# Tuning a nanobody against CbiG

The target is cobalamin biosynthesis protein CbiG from Lutibaculum baratangense, possibly just one domain of it: MTPMPEDRLIVAAGFGMRREVGTSELVALFNSALAQSGLERDAISCFATLTDRTALPAFRAAVIHFGAATRIVTRGEMARVKHRIVTHSPEVERLYGVGSVAEAVALIAAGSDSQILLPRIVSPAATCALAAPPA

The starting binder is a 121-residue nanobody: EVQLVESGGGTVQPGGSLRLSCEVSGTGFRIIRYGWDRQAPGKQRELVATINILGYTKYADSVKGRFAISRDKDKNTVYLEMNNLKPEDTAVYYCDVRFFDADTGEPYNSWGQGTQVTVSS

Folding the sequences together gives this model.
């Protein structure tokens, strides 16, 4: 086993998606998240989403397109980060118990003390947020 | 509300150095990234450098190797160290910061008033 280099920050992209989302929409949305945060693709350690969204063809295609590792997040895990979410949708809160799925899954993927780096951004059928450990 | 206070501009001879700073103050926001833009007479405003809160930096090609952006996370302050200055670096330099509202997540940008940098022989 190759030793890990010195401490590596986990920067995670979290996605909320409707089932009809297209691949090109996800690609454009993630590229927008990079632009708005001042990051390049190589800064992002993984793509995260909910268990029941990981098999969506568009998500799988986007993961392949960017060569991304994935983090599957359960609804139970999202409850642990409710207090760290900054974007609050009443409809999403009612359905999922958290104000933003994208923010929640990014926070879980980025670790137990993670913070929002880029709040949820929106496209017609998807959302994306970025999270990282404290700087 | 957010306030940006820029300083450090001035006049120098070619080859000289200046250090710009921009202090961000106020409450109710989180910073996404800091940046510096510049506008030379008769030219469009251009992005010079950015640094995000993880320390990832980007530079315009025209300043790479001569300018260095950095920040003091404890003071919400961004710096631009400008070395080996050339007459074409003469411009008004603007602090350009992207934020989000800490309670709602709403993103926005704010710019400083600008500070003049003049490089003349």
């Amino acid at each position: 086993m190759t030793p890990m280099p010195e401490d590596r920050l986990i920067v995670a992209a979290g996605f909320g998606m409707r089932r009809e989302v297209g691949t090109s929409e996800l690609v454009a949305l993630f590229n927008s998240a990079l632009a708005q945060s001042g990051l390049e693709r190589d800064a992002i350690s993984c793509f995260a989403t909910l268990t029941d969204r990981t098999a969506l063809p568009a998500f799988r295609a986007a993961v392949i397109h960017f060569g991304a590792a994935t983090r599957i997040v359960t609804r139970g895990e999202m409850a642990r980060v409710k207090h760290r979410i900054v974007t609050h949708s009443p409809e999403v809160e009612r359905l999922y118990g958290v104000g933003s799925v994208a923010e929640a899954v990014a926070l879980i993927a980025a670790g137990s003390d993670s913070q929002i780096l880029l709040p949820r951004i929106v496209s017609p059928a998807a959302t994306c947020a970025l999270a990282a450990p404290p700087a | 509300e957010v306030q940006l206070v820029e300083s450090g501009g001035g006049t120098v001879q070619p080859g000289g150095s200046l250090r710009l700073s921009c202090e961000v103050s106020g409450t109710g926001f989180r910073i996404i990234r800091y940046g510096w833009d510049r506008q030379a007479p008769g030219k469009q405003r251009e992005l010079v450098a950015t640094i995000n809160i993880l320390g990832y930096t980007k530079y315009a090609d025209s300043v790479k190797g001569r300018f260095a952006i950095s920040r003091d996370k404890d003071k919400n302050t961004v710096y631009l160290e400008m070395n080996n200055l050339k007459p074409e670096d003469t411009a008004v330099y603007y602090c350009d910061v992207r934020f989000f509202d800490a309670d709602t997540g709403e993103p926005y940008n704010s710019w400083g008033q600008g500070t003049q940098v003049t490089v003349s022989s």

The target site combines a helix end and adjoining loop, Ala35 to Glu40, with a largely hydrophobic stretch of strand and loop, Gln115 to Ile121. It also takes in Leu9, Val11, the Val86 to His88 loop, and Ala132 with its neighbours. Numbering is sequential along each chain and follows no antibody scheme.

Structures and outcomes alike are computed, so each verdict comes from a modelled interface rather than an assay. Each trial modifies the best design so far, the baseline. The starting nanobody has no reliable placement on CbiG.

## 1. Phe100Ile

Phe100Ile, in the binder's CDR3, is expected to weaken the complex. A flat aromatic ring gives way to a smaller, branched hydrophobe. Neither version docks convincingly, so there are no contacts to explain the loss, and the baseline stays.

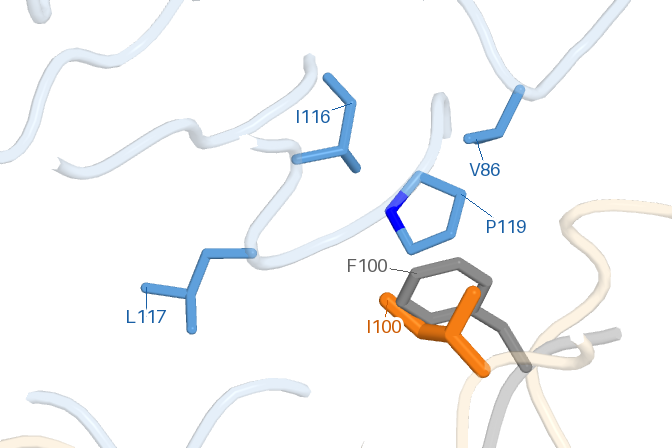
Phe100Ile with target Val86, Ile116, Leu117 and Pro119, showing the old side chain in gray, the new one in orange and target residues in blue. Only one of the repeated predictions is pictured each time, with dashes for its possible hydrogen bonds; a bond that most other predictions lack is treated as absent in the text.

## 2. Phe100Tyr and Thr104Ser

If you make Phe100Tyr and Thr104Ser in CDR3, predicted binding goes down. One adds a hydroxyl to the ring and the other removes a methyl group. The placement remains uncertain and their effects cannot be separated. Both are dropped.

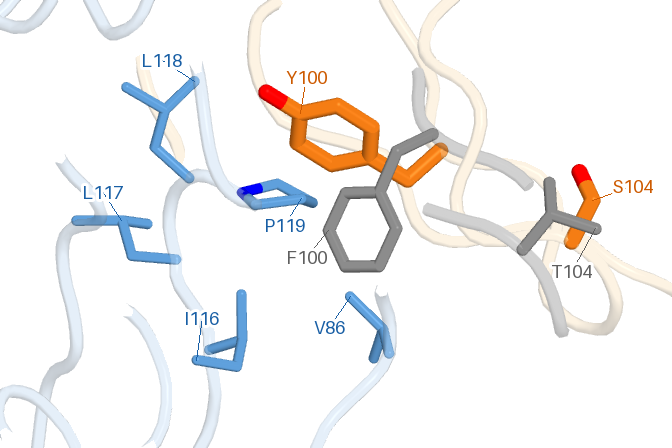
Phe100Tyr and Thr104Ser with target Val86 and Ile116 to Pro119.

## 3. Arg30Leu

The Arg30Leu variant underperforms the baseline in modelled binding. CDR1 trades a long, positively charged side chain for a compact hydrophobic one. Without a trustworthy pose we cannot say what either faces, and the mutation is set aside.

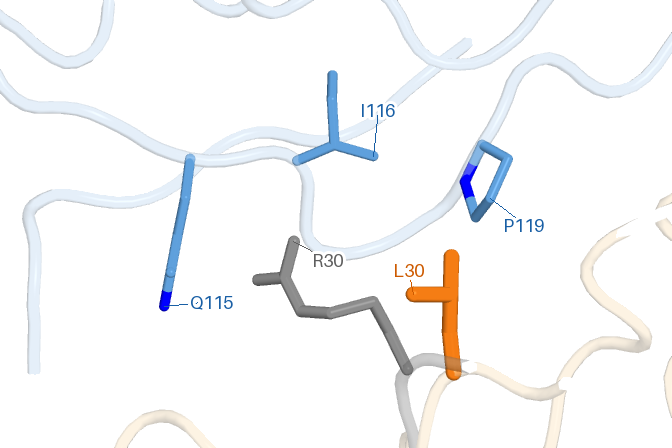
Arg30Leu with target Gln115, Ile116 and Pro119.

## 4. Gly105His

For Gly105His, the computed outcome is a loss of target engagement. It puts an imidazole ring where CDR3 has no side chain, but the binder still finds no definite orientation. The baseline keeps its glycine.

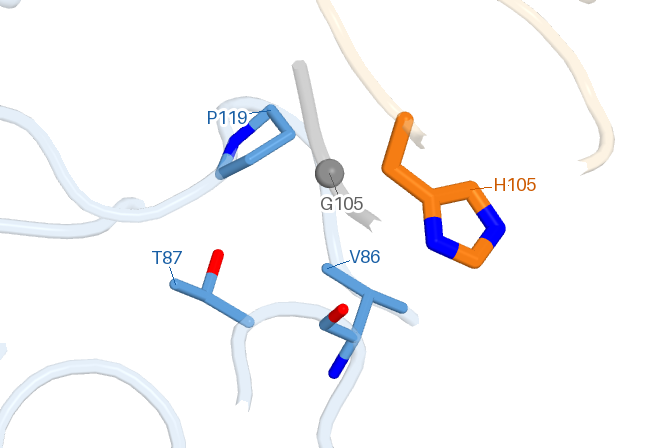
Gly105His with target Val86, Thr87 and Pro119.

## 5. Phe100Tyr and Asp103Trp

Following Phe100Tyr and Asp103Trp, predicted affinity decreases relative to the baseline. CDR3 loses a negative charge and gains considerable aromatic surface, yet that is not enough to define an interface. Neither mutation can be blamed alone, and neither is kept.

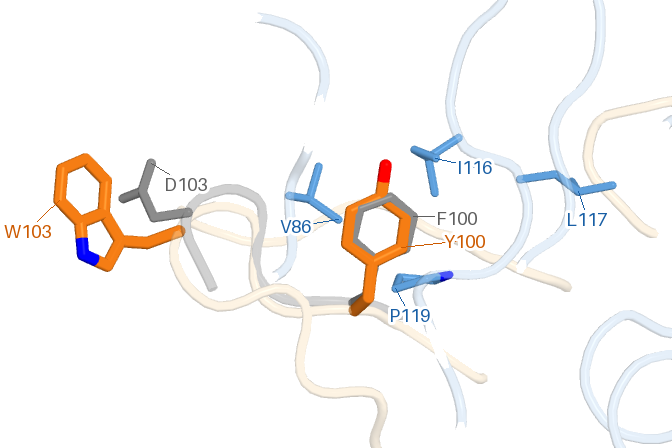
Phe100Tyr and Asp103Trp with target Val86, Ile116, Leu117 and Pro119.

## 6. Gly105Asn

Gly105Asn in the binder weakens modelled binding and is discarded. Like histidine, this small polar amide fails to help the starting CDR3. The docking is too uncertain to reveal why.

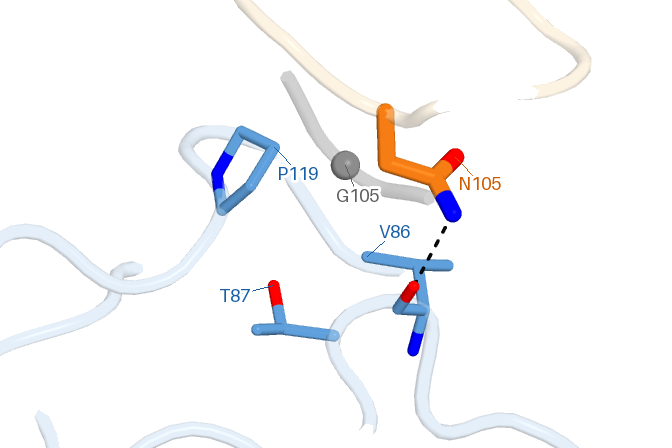
Gly105Asn with target Val86, Thr87 and Pro119.

## 7. Phe100Tyr and Gly105Asn

Together, Phe100Tyr and Gly105Asn are expected to weaken the complex. Both add hydrogen-bonding groups to CDR3, but no dependable contacts emerge, and the starting sequence remains the baseline. Tyr100 has now appeared in three unfavorable pairs, although never on its own.

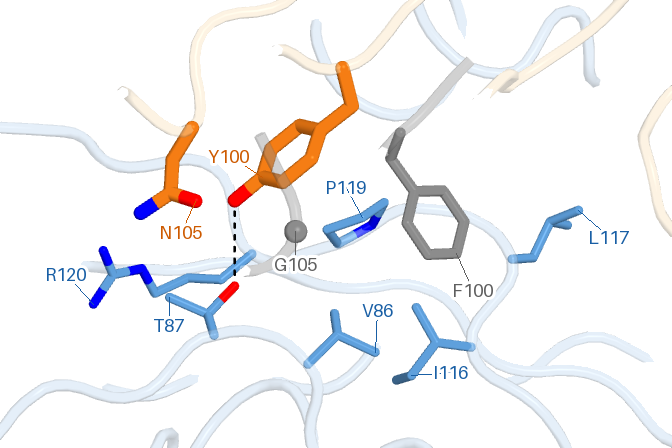
Phe100Tyr and Gly105Asn with target Val86, Thr87, Ile116, Leu117, Pro119 and Arg120.

## 8. Pro107His

Make Pro107His in CDR3, and predicted binding goes up. The nanobody now adopts a well-defined pose. Its His107 rests against target Leu118, Pro119 and Ile121 and hydrogen-bonds to the backbone of Pro119 and Arg120.

Proline restricts the backbone and cannot donate a hydrogen bond. Histidine offers both donor groups and a flat ring, which plausibly suits a patch where hydrophobic side chains surround accessible backbone. Freeing the loop from proline may also contribute. This variant becomes the baseline.

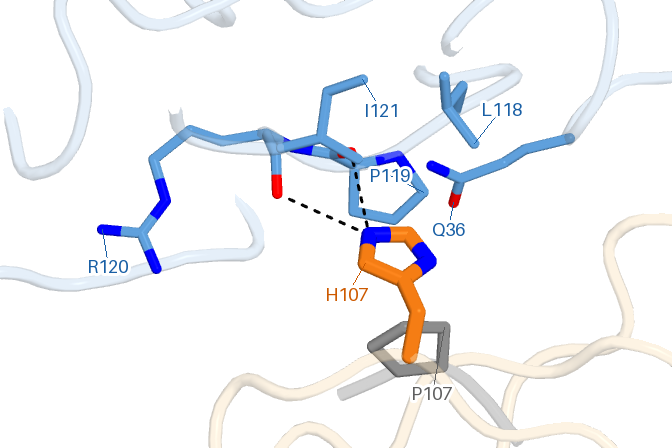
Pro107His with target Gln36 and Leu118 to Ile121.

## 9. His107Trp

The His107Trp variant falls far below the baseline in computed binding. The defined pose disappears, along with the histidine's packing and backbone hydrogen bonds around target Pro119. Tryptophan is also an aromatic donor, but its indole is probably too large or presents its NH in the wrong place. His107 stays.

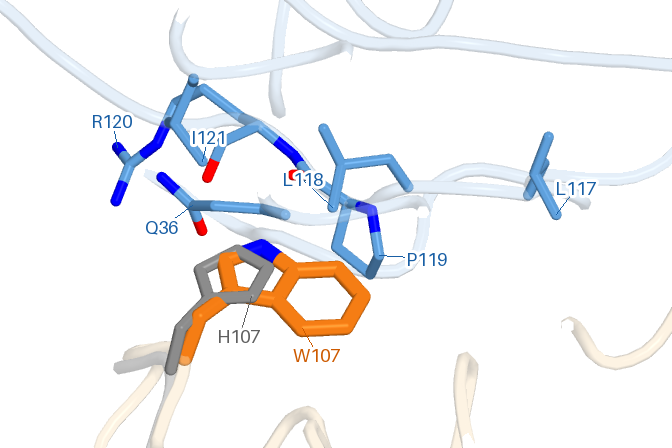
His107Trp, laid onto the earlier design's pose, with target Gln36 and Leu117 to Ile121.

## 10. Asn52Gly

For Asn52Gly, the predicted outcome is a large loss of engagement. In the baseline, this CDR2 asparagine hydrogen-bonds to the backbone of target Ser37 at the helix end. With glycine, the binder can no longer be placed reliably. Losing the amide may remove an anchor, and glycine may loosen the loop as well. Asn52 is retained.

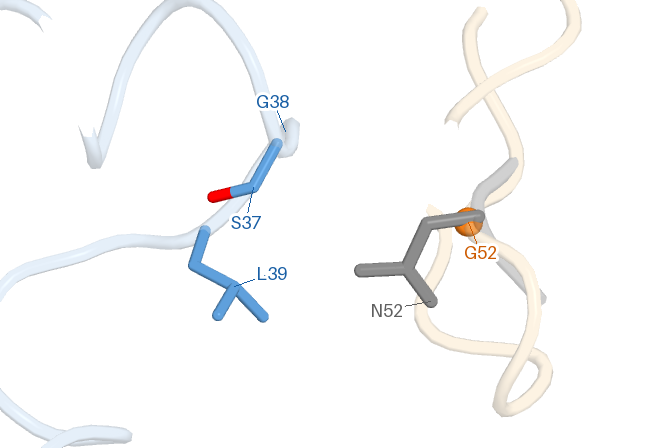
Asn52Gly, laid onto the earlier design's pose, with target Ser37, Gly38 and Leu39.

## 11. Leu54Glu and Arg98Lys

With Leu54Glu and Arg98Lys, modelled affinity decreases sharply. In the baseline, Leu54 of CDR2 lies against target Leu117 and Ala132, while Arg98 of CDR3 both touches and hydrogen-bonds to target Gln36. The double mutant has no settled pose and is rejected.

Glutamate would bring a charge to a hydrophobic patch, and lysine preserves arginine's charge without its reach or hydrogen-bonding geometry. Either could account for the loss.

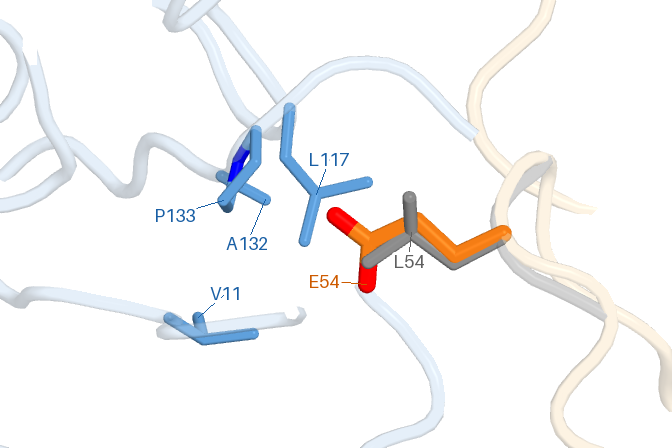
Leu54Glu, laid onto the earlier design's pose, with target Val11, Leu117, Ala132 and Pro133.

## 12. Phe100Ile

Phe100Ile, now in the His107 background, greatly weakens predicted binding. This time we can see the phenylalanine leaning on target Pro119, whereas the isoleucine variant has no clear placement. Aromatic rings often stack well against proline, so shape probably matters here beyond hydrophobicity. Phe100 stays.

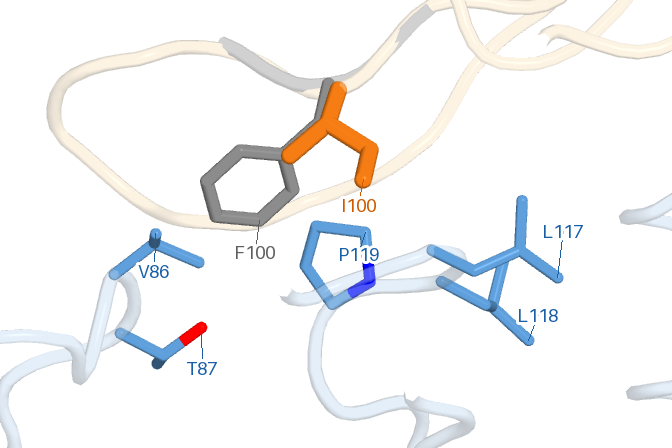
Phe100Ile, laid onto the earlier design's pose, with target Val86, Thr87 and Leu117 to Pro119.

## 13. His107Tyr

His107Tyr is expected to weaken the complex severely. The histidine's contacts along target Leu118 to Ile121 give way to uncertain docking. With both tyrosine and tryptophan failing, the likely requirement is histidine's compact size and donor geometry, which aromaticity alone cannot supply. The baseline is unchanged.

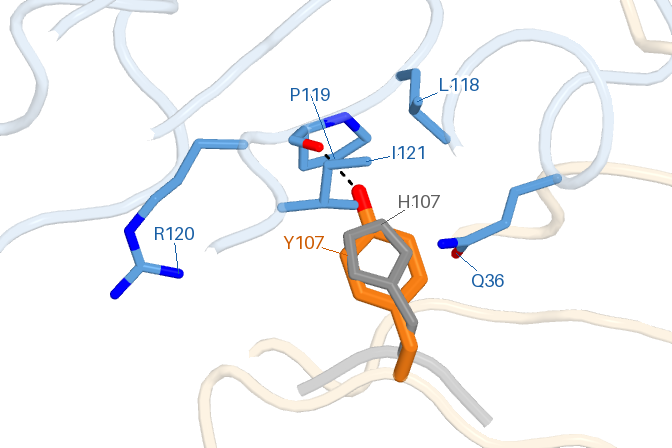
His107Tyr with target Gln36 and Leu118 to Ile121.

## 14. Arg33Leu

If you make Arg33Leu in CDR1, computed binding goes up by a large margin. The arginine hydrogen-bonds to the backbone of target Ala35. Leucine gives up that bond and settles against target Ser37 and Gly38, while binder Phe100 gains a contact with target Val86.

Glycine leaves the target backbone accessible, and a compact hydrophobe may cover it better than a long, strongly solvated arginine. The added CDR3 contact suggests the binder also seats differently. Leu33 joins His107 in the baseline.

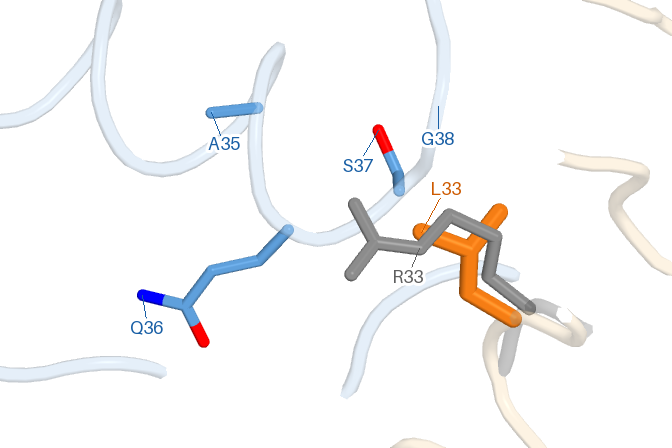
Arg33Leu with target Ala35 to Gly38.

## 15. Arg30Leu and Gly105Gln

The variant carrying Arg30Leu and Gly105Gln outperforms the baseline in predicted binding. In CDR1, Arg30 only grazes target Val86, Ile116 and Pro119, whereas Leu30 packs against Pro119. In CDR3, Gly105 has no persistent partner, whereas Gln105 lies along target Thr87 and His88 and hydrogen-bonds to the His88 backbone. Binder Ile32 also picks up target Leu118.

Better hydrophobic packing and a new hold on the target loop are both plausible causes, and this trial cannot separate them. Arg30Leu alone is unfavorable in trial 3, but that background has no defined interface. Both mutations are carried forward.

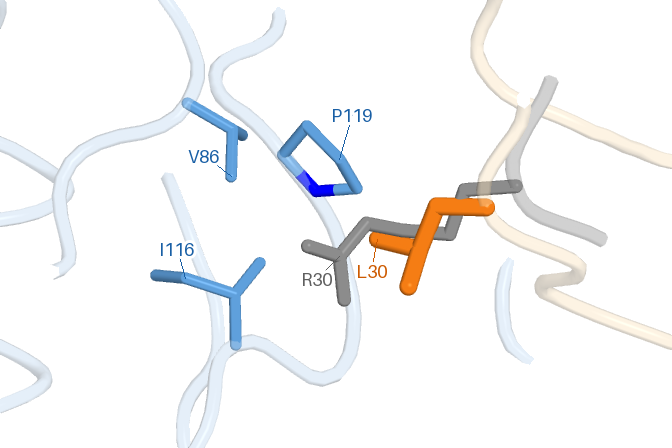
Arg30Leu with target Val86, Ile116 and Pro119.

## 16. Glu106Gln

For Glu106Gln, the modelled outcome is essentially no change in engagement. Neither residue at this CDR3 position keeps contact with the target, which is presumably why removing the charge matters so little. The baseline keeps Glu106.

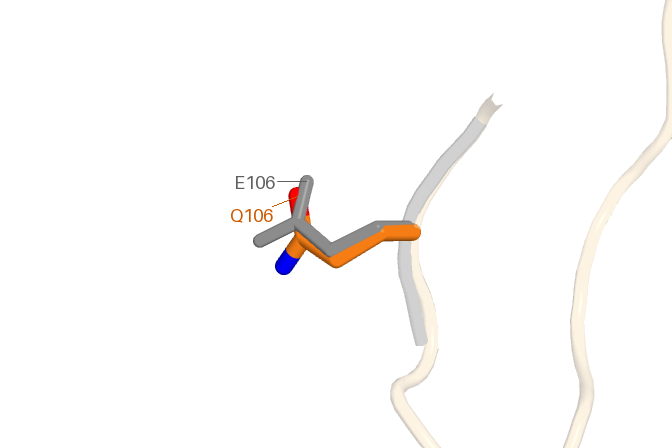
Glu106Gln, with no target residue close enough to be drawn.

## The final design

The best design carries Arg30Leu, Arg33Leu, Gly105Gln and Pro107His. It is predicted to bind far better than the start, through a confidently modelled interface.

Its sequence is: EVQLVESGGGTVQPGGSLRLSCEVSGTGFLIILYGWDRQAPGKQRELVATINILGYTKYADSVKGRFAISRDKDKNTVYLEMNNLKPEDTAVYYCDVRFFDADTQEHYNSWGQGTQVTVSS

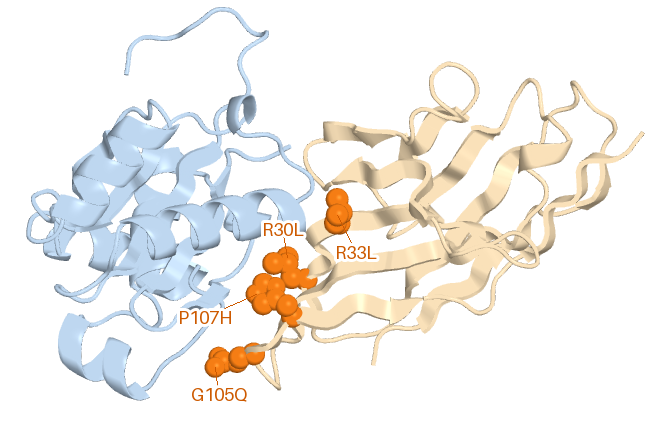
The whole final complex, with the target in pale blue, the binder in pale orange and the side chains that differ from the start as orange spheres.

## What this target wants

The predictions favor surrounding target Pro119 with rings and aliphatic side chains. On the binder, that means histidine at 107 for packing and backbone hydrogen bonds, and phenylalanine at 100, accompanied by Leu30 and Ile32. At the target's helix end, they favor leucine at binder position 33 and a hydrogen-bonding asparagine at 52.

Other modelled contacts extend the interface, though none is tested in isolation. Binder Gln105 reaches the target's His88 backbone, and binder Arg98 engages target Gln36. In CDR2, Ile53 and Leu54 cover target Leu117, Tyr56 meets target Leu39, and Lys58 forms a salt bridge with target Glu40.

The predictions argue against proline or larger aromatics at binder position 107, isoleucine at 100, glycine at 52, arginine at 33, and the combination of Glu54 with Lys98. Overall, they favor close-fitting hydrophobic packing supported by hydrogen bonds to the target's exposed backbone.